# Reading a nanobody interface on a LysR-type domain

A tyrosine sits on one helix of this target, a Clostridia protein containing an HTH LysR-type domain. Around it lie leucines and an isoleucine, bordered by acidic residues and lysines.

Target sequence: MQIKFKLWIENDDGELIIGEGLLKLLLAIKETGSISKASKKLDMSYRTAWGKLKKVEDRLDCNLIEKKSGGESGGGTTLTHNGEKLLENYINLYDKTDNFVQKQFLDLLETTDLCE

Starting nanobody: EVQLVESGGGLVQPGGSLRLSCAASGFTIIFYTMAWFRQAPGKEREFVAESDPFGDIKYGASVVGRFTMSRDDSKNTVYLQMNSLRAEDTAVYYCAAGLSGGSEENFKYWGQGTLVTVSS

Structure prediction before any mutation:
């Protein structure tokens, strides 16, 4: 038996800043250098991917992506410094949370006679 | 503390097979590009295979068709199945993890390596 969880961050108004979905989109953009290619990897439309990014940039009042000049396709996309930081900080927080949750769940199993 | 621990190396005859494992601890591999590299004595480190978090796998030209990489996110482990081994496959094999692939400098975490020797 394994425990699973979801981790997301909201602003003070309860609006989504980052969860697993945006994290995967940022990772795919970092890997492919293209919102179009990233959206295909995630099985979503370009319009949906772009919309998600712009909503979060507006909520944070900073850019997470920027145009990469001189790319092979003549117009790529890369993460900004802020985008890289958000990505790294979310993953670090996720890893620490996962370690804690797994430890607490194992302790629960040792004290619980669920279904024998 | 972050660790990558490779296992499964050893001595094998040409044409034989080995399966390498790399167990990760201190982080979860679900968001990472995981990779295998190898280094033969006196040579530069060579890319072998990588698996991104989206299910895409890439192989080095010298191993394509013979090696198969896989990942088991539930066990936090990646594998390298090596078939039809040749003398030139003799090397120390390293497991690596990074948030992007494509080049060696993108990999933040590295294992200690496991030795594979292919000799008659």
């Amino acid at each position: 038996m394994q425990i699973k969880f979801k981790l997301w961050i909201e602003n003070d108004d309860g609006e989504l800043i980052i969860g697993e979905g945006l994290l995967k989109l940022l990772l795919a953009i970092k890997e492919t250098g293209s919102i179009s290619k990233a959206s295909k990897k995630l099985d979503m439309s370009y319009r949906t991917a772009w919309g998600k990014l712009k909503k979060v940039e507006d909520r944070l009042d900073c850019n997470l992506i920027e145009k990469k000049s001189g790319g092979e396709s003549g117009g790529g996309t890369t993460l900004t410094h802020n985008g890289e930081k958000l990505l790294e900080n979310y993953i670090n927080l996720y890893d620490k949370t996962d370690n804690f949750v797994q430890k607490q769940f194992l302790d629960l199993l040792e004290t619980t006679d669920l279904c024998e | 503390e972050v660790q990558l621990v490779e296992s499964g190396g050893g001595l094998v005859q040409p044409g034989g097979s080995l399966r390498l494992s790399c167990a990760a601890s201190g982080f979860t591999i679900i968001f990472y590009t995981m990779a295998w590299f190898r280094q033969a004595p006196g040579k530069e480190r060579e890319f072998v295979a990588e698996s991104d978090p989206f299910g895409d796998i890439k192989y080095g030209a010298s191993v394509v068709g013979r090696f198969t990489m896989s990942r088991d996110d539930s066990k936090n482990t990646v594998y390298l199945q090596m078939n039809s081994l040749r003398a030139e496959d003799t090397a120390v094999y390293y497991c690596a993890a990074g948030l992007s692939g494509g080049s060696e400098e993108n990999f933040k975490y590295w294992g200690q390596g496991t030795l594979v020797t292919v000799s008659s």

All structures and binding effects here are computational predictions, and none comes from an experiment. Numbering runs sequentially along each chain and follows no antibody scheme. Each mutant is made from, and compared with, the best design so far, called the template. Mutations always refer to the binder.

At the start, binder T28, I30 and F31 in CDR1 gather around the tyrosine, target Y94. Binder F54 in CDR2 lies among target K24, L27, A28, K41 and L42, while CDR3 reaches target I91 and K30.

## CDR1 and CDR2 against the helices

What does I30F do in CDR1? It is predicted to be harmless, and the template stays. Isoleucine rests against target Y94, whereas phenylalanine lies against target E20 and K24, apparently an even trade.

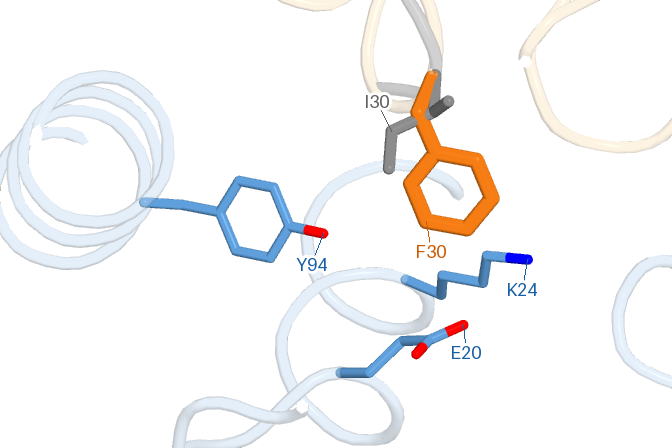
Binder I30F near target E20, K24 and Y94, with the old side chain gray, the new one orange and target residues blue. Each close-up shows one of several predicted models, with close polar atoms joined by dashes; the description keeps to bonds found in a majority of the models.

How does the smaller substitution I30V fare? The predicted effect is neutral. Valine loses target Y94 and finds no lasting partner, which suggests that this contact contributes little.

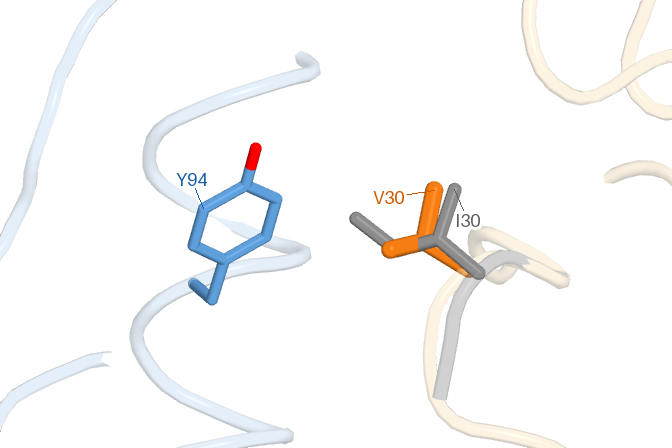
Binder I30V beside target Y94.

What follows from T33V, also in CDR1? Predicted binding is about the same. Threonine only grazes target E31, and valine makes no consistent contact. Binder D52 settles against that glutamate, with no evident benefit.

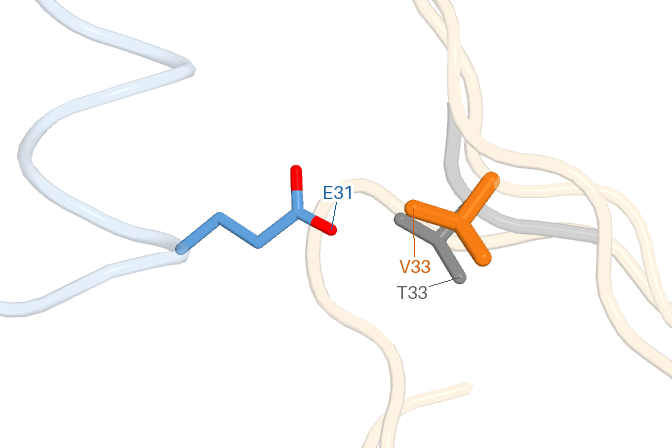
Binder T33V near target E31.

What happens when I30S is paired with F54I in CDR2? The mutant is predicted to bind more weakly, and it cannot be placed reliably on the target. Position 30 has tolerated losing target Y94, so the likelier cause is removal of the broad F54 ring from its leucine and lysine neighbors. Neither mutation is tested alone, however.

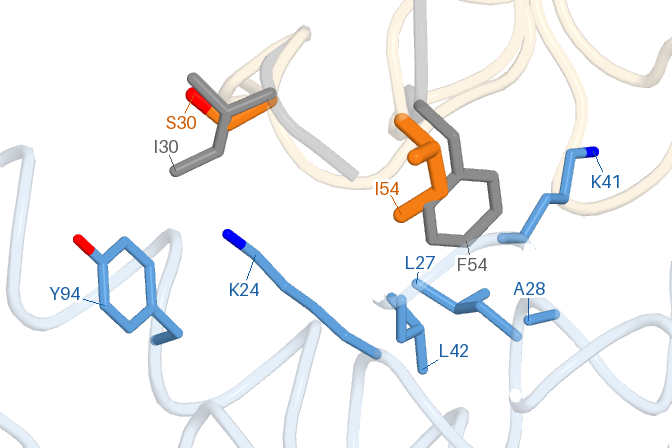
Binder F54I and I30S with target K24, L27, A28, K41, L42 and Y94.

## Around target Y94 and D95

How does F27I affect CDR1? It brings a predicted gain, and this mutant becomes the template. Phenylalanine hardly reaches target D95, but isoleucine sits against it, and binder Y32 gains a hydrogen bond to the same aspartate. The smaller, branched side chain may let the loop settle closer.

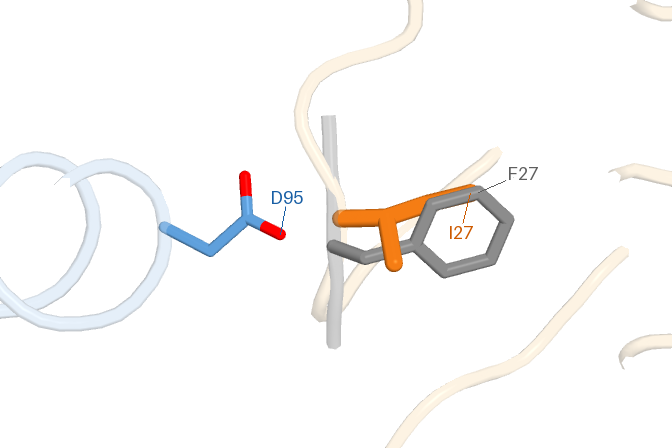
Binder F27I beside target D95.

What does I30V do on this template? Again it is predicted to be harmless, and it is not kept. Isoleucine now only brushes target Y94, so valine gives up little by losing touch.

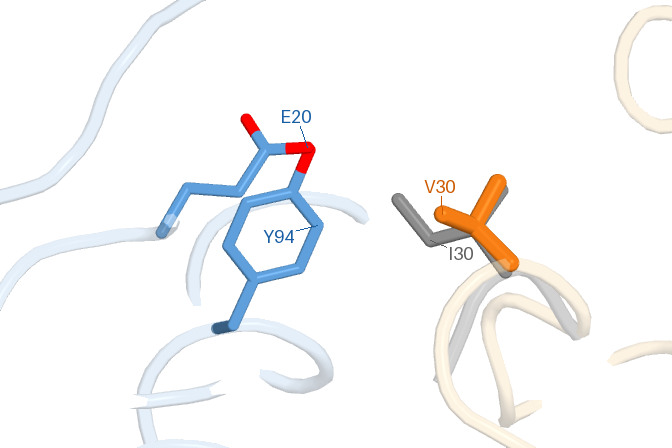
Binder I30V near target E20 and Y94.

What comes of I27F together with F54Y? This is a poorer predicted binder. Position 27 retreats from target D95, and the hydrogen bond from binder Y32 disappears. Y54 hydrogen-bonds to the backbone of target K24 and A28 but loses L27, while binder F31 picks up target Y90. Undoing the earlier gain could account for the result, so the tyrosine's own effect remains uncertain.

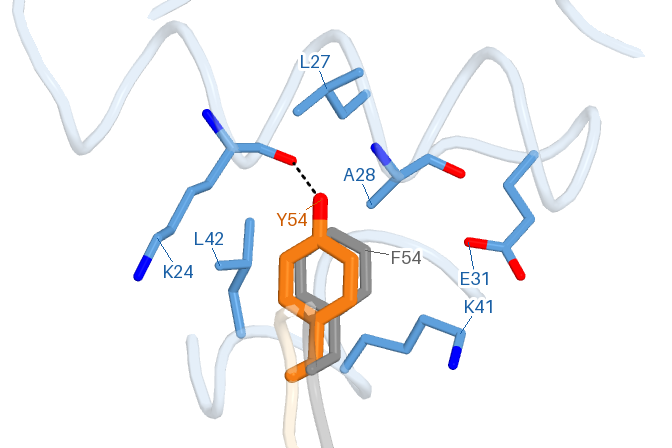
Binder F54Y among target K24, L27, A28, E31, K41 and L42.

What is the effect of Y32R in CDR1? The mutant is predicted to bind more tightly and becomes the template. Tyrosine lies against target I91 and hydrogen-bonds to D95. Arginine gives up I91 but forms a salt bridge with D95, and binder T28 gains contact with target D98. A positive charge plausibly suits this acidic stretch of helix better than a neutral ring.

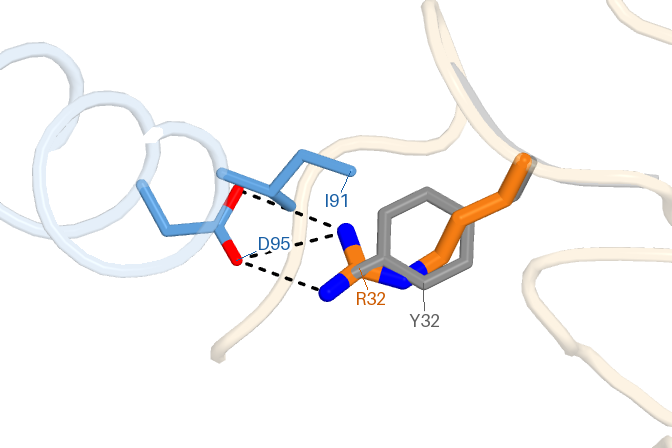
Binder Y32R with target I91 and D95.

How does the combination of F31E and R32Y fare? The predicted effect is strongly negative, and no dependable placement emerges. In the template, F31 contacts target E20, L23, I91 and Y94, a largely nonpolar setting with an acid at its edge. Glutamate probably suits it badly, although R32Y also removes the salt bridge to target D95.

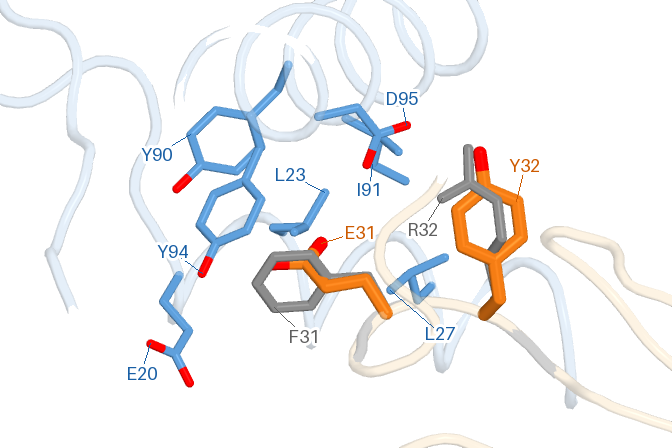
Binder F31E and R32Y, laid onto the earlier design's pose, with target E20, L23, L27, Y90, I91, Y94 and D95.

## The target surface from E20 to L42

What do G26K in CDR1 and G101L in CDR3 do together? They give a predicted loss. Lysine, like the glycine it replaces, only skims target D95. Leucine exchanges the backbone hydrogen bond from G101 to target E31 for side-chain contact; binder D52 also meets that glutamate, and binder E50 is no longer close to it. The lost bond or lost glycine flexibility may be responsible, but the two mutations cannot be separated.

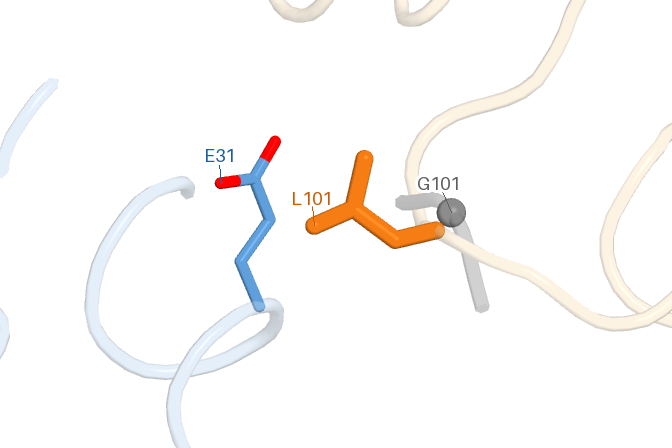
Binder G101L beside target E31.

What about a bulky ring in CDR1, with I30W? Predicted binding is essentially unchanged. Tryptophan spreads over target E20, L23, K24 and Y94 and hydrogen-bonds to Y94. Other contacts shift, with binder F31 exchanging target E20 for L27 and binder S100 leaving target K30. The added surface may simply be offset by these rearrangements.

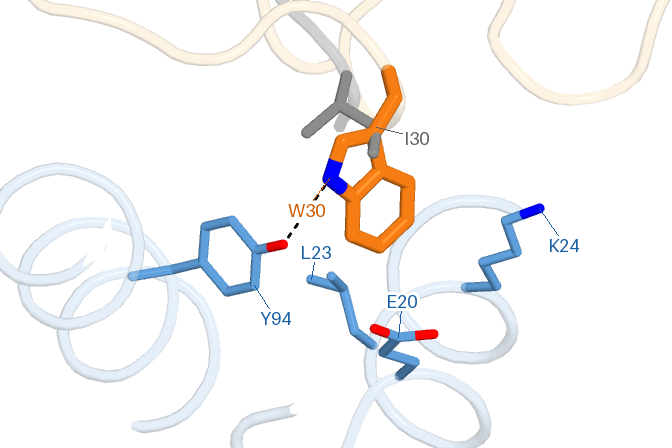
Binder I30W with target E20, L23, K24 and Y94.

What does E50F change in CDR2? It is predicted to be harmless, so the template stands. The mutation removes a negative charge close to target E31, which phenylalanine scarcely meets, and binder S100 gains a hydrogen bond to that residue. Both changes look favorable, so the contacts do not explain the flat result.

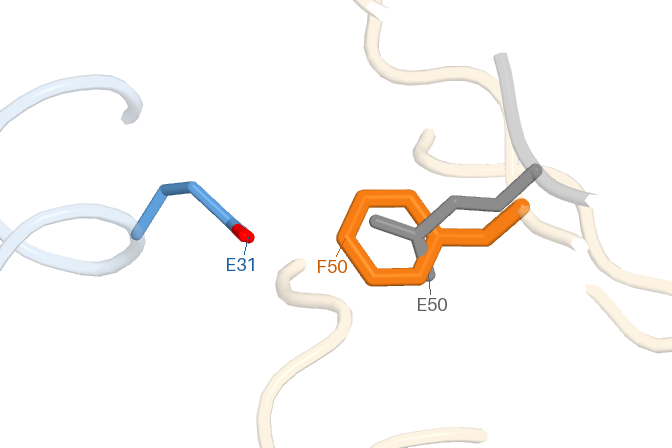
Binder E50F near target E31.

How does F31I, on its own, affect CDR1? It gives a large predicted loss. Isoleucine still reaches target L23, I91 and Y94 but loses E20, and binder T28 loses target D98. A new salt bridge from binder K58 to target E31 does not compensate. These shifts seem modest for such a drop, suggesting that the size and flat shape of the ring matter beyond its being nonpolar.

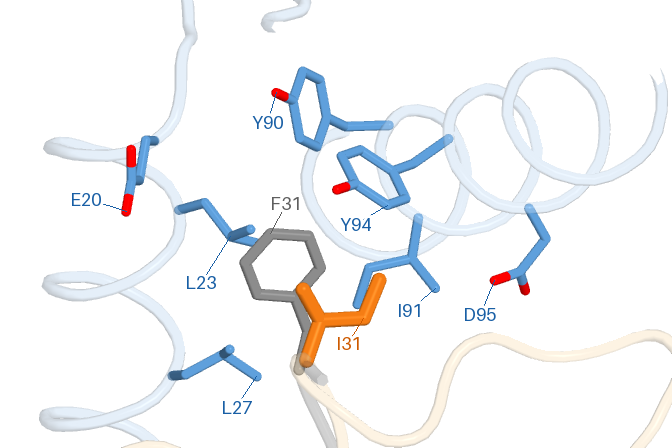
Binder F31I among target E20, L23, L27, Y90, I91, Y94 and D95.

What results from F54W in CDR2? The mutant is predicted to bind more weakly. Tryptophan retains the partners of phenylalanine, adds target E31 and hydrogen-bonds to the backbone of target K24. Binder F31 also gains target K24 and Y90, while binder S100 loses target K30. The extra contacts do not explain a loss; perhaps the larger ring disturbs the overall fit.

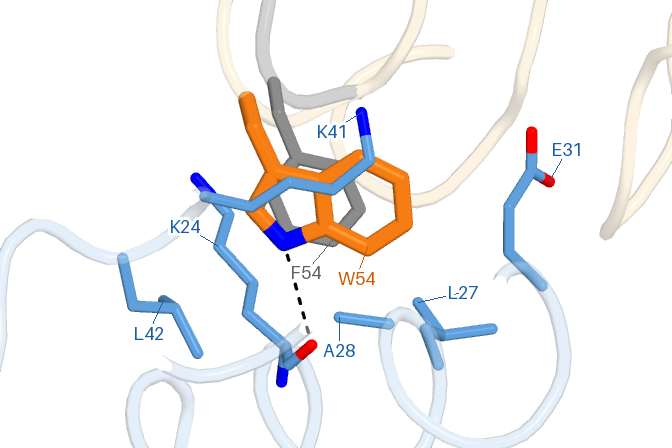
Binder F54W among target K24, L27, A28, E31, K41 and L42.

## Along CDR1 and across to CDR3

What does G26D do at the beginning of CDR1? The predicted effect is neutral. Glycine has only glancing contact with target D95 and N99, and aspartate remains marginal to D95, probably too peripheral for like charges to matter.

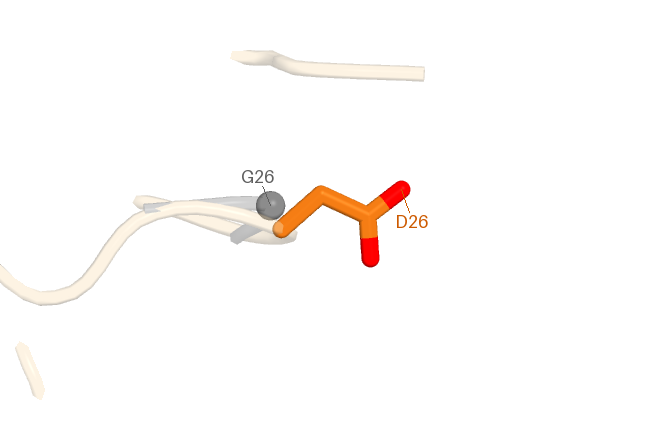
Binder G26D, with no target residue close enough to be drawn.

How does F31I fare alongside L99G in CDR3? This is a far poorer predicted binder, with no trustworthy model of the complex. Glycine removes the side chain that lies against target L87 and I91. Since F31I alone already causes a large predicted loss, the share due to L99G is unknown.

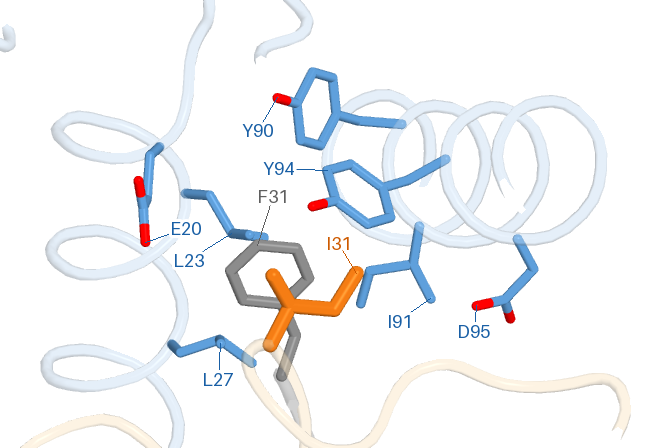
Binder F31I with target E20, L23, L27, Y90, I91, Y94 and D95.

What do T28V and I30K do in CDR1? Together they are predicted to be helpful, and both enter the template. Valine loses threonine's side-chain hydrogen bond to target D95, keeps the backbone bond and the D98 contact, and adds target Y94. Lysine replaces a faint touch on Y94 with a salt bridge to target E20. Nonpolar contact and charge pairing may both contribute, but neither mutation is isolated.

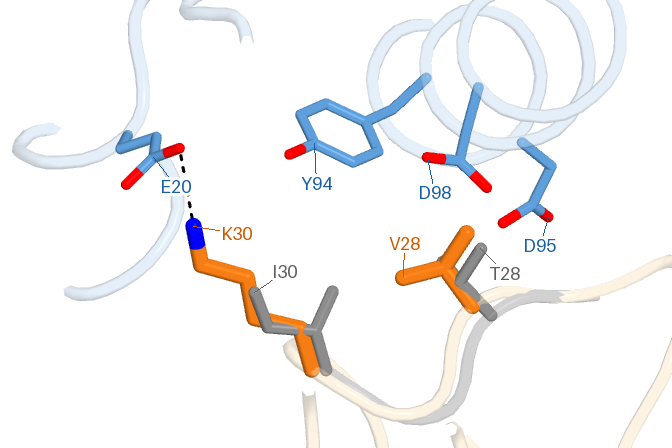
Binder T28V and I30K with target E20, Y94, D95 and D98.

What happens with F31I and R32L? The pair is predicted to be very harmful, and the mutant's position on the target is unresolved. It removes both the ring lying against target E20, L23, K24 and Y94 and the charge paired with target D95. Given the earlier F31I result, the cost of R32L itself is unclear.

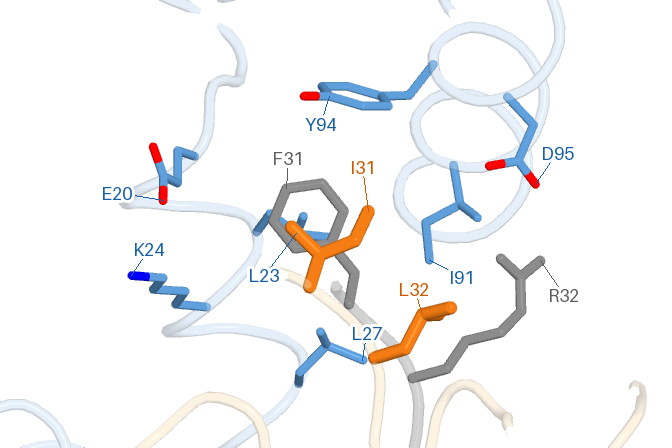
Binder F31I and R32L with target E20, L23, K24, L27, I91, Y94 and D95.

## What this target wants

The best design carries F27I, T28V, I30K and Y32R. It is a far better predicted binder than the starting nanobody, although its modelled interface is only moderately confident.

Final sequence: EVQLVESGGGLVQPGGSLRLSCAASGIVIKFRTMAWFRQAPGKEREFVAESDPFGDIKYGASVVGRFTMSRDDSKNTVYLQMNSLRAEDTAVYYCAAGLSGGSEENFKYWGQGTLVTVSS

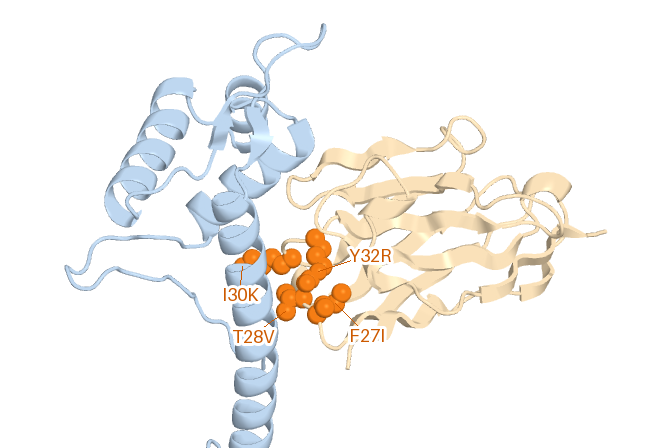
The whole final complex, with the target pale blue, the binder pale orange and side chains that differ from the start shown as orange spheres.

The predictions favor two phenylalanines as anchors: binder F31 against target L23 and Y94, and binder F54 among target K24, L27, A28, K41 and L42. Around F31, they favor isoleucine at 27 and arginine at 32, both facing target D95. Valine at 28 and lysine at 30 are favored as a pair, reaching target Y94 and E20 respectively.

Binder D52 and D56 form salt bridges with target K41 but are never varied. Binder L99 against target I91, and G101 with its backbone bond to target E31, change only within losing pairs, so keeping them is a cautious choice.

The predictions argue most clearly against isoleucine at 31 and tryptophan at 54, and every other replacement of these rings also occurs in a poorer predicted binder. Extra bulk at 30 and removing the charge at 50 bring no predicted gain. Overall, the models favor well-fitted rings on the nonpolar surfaces, with positive charges placed to reach the neighboring acids.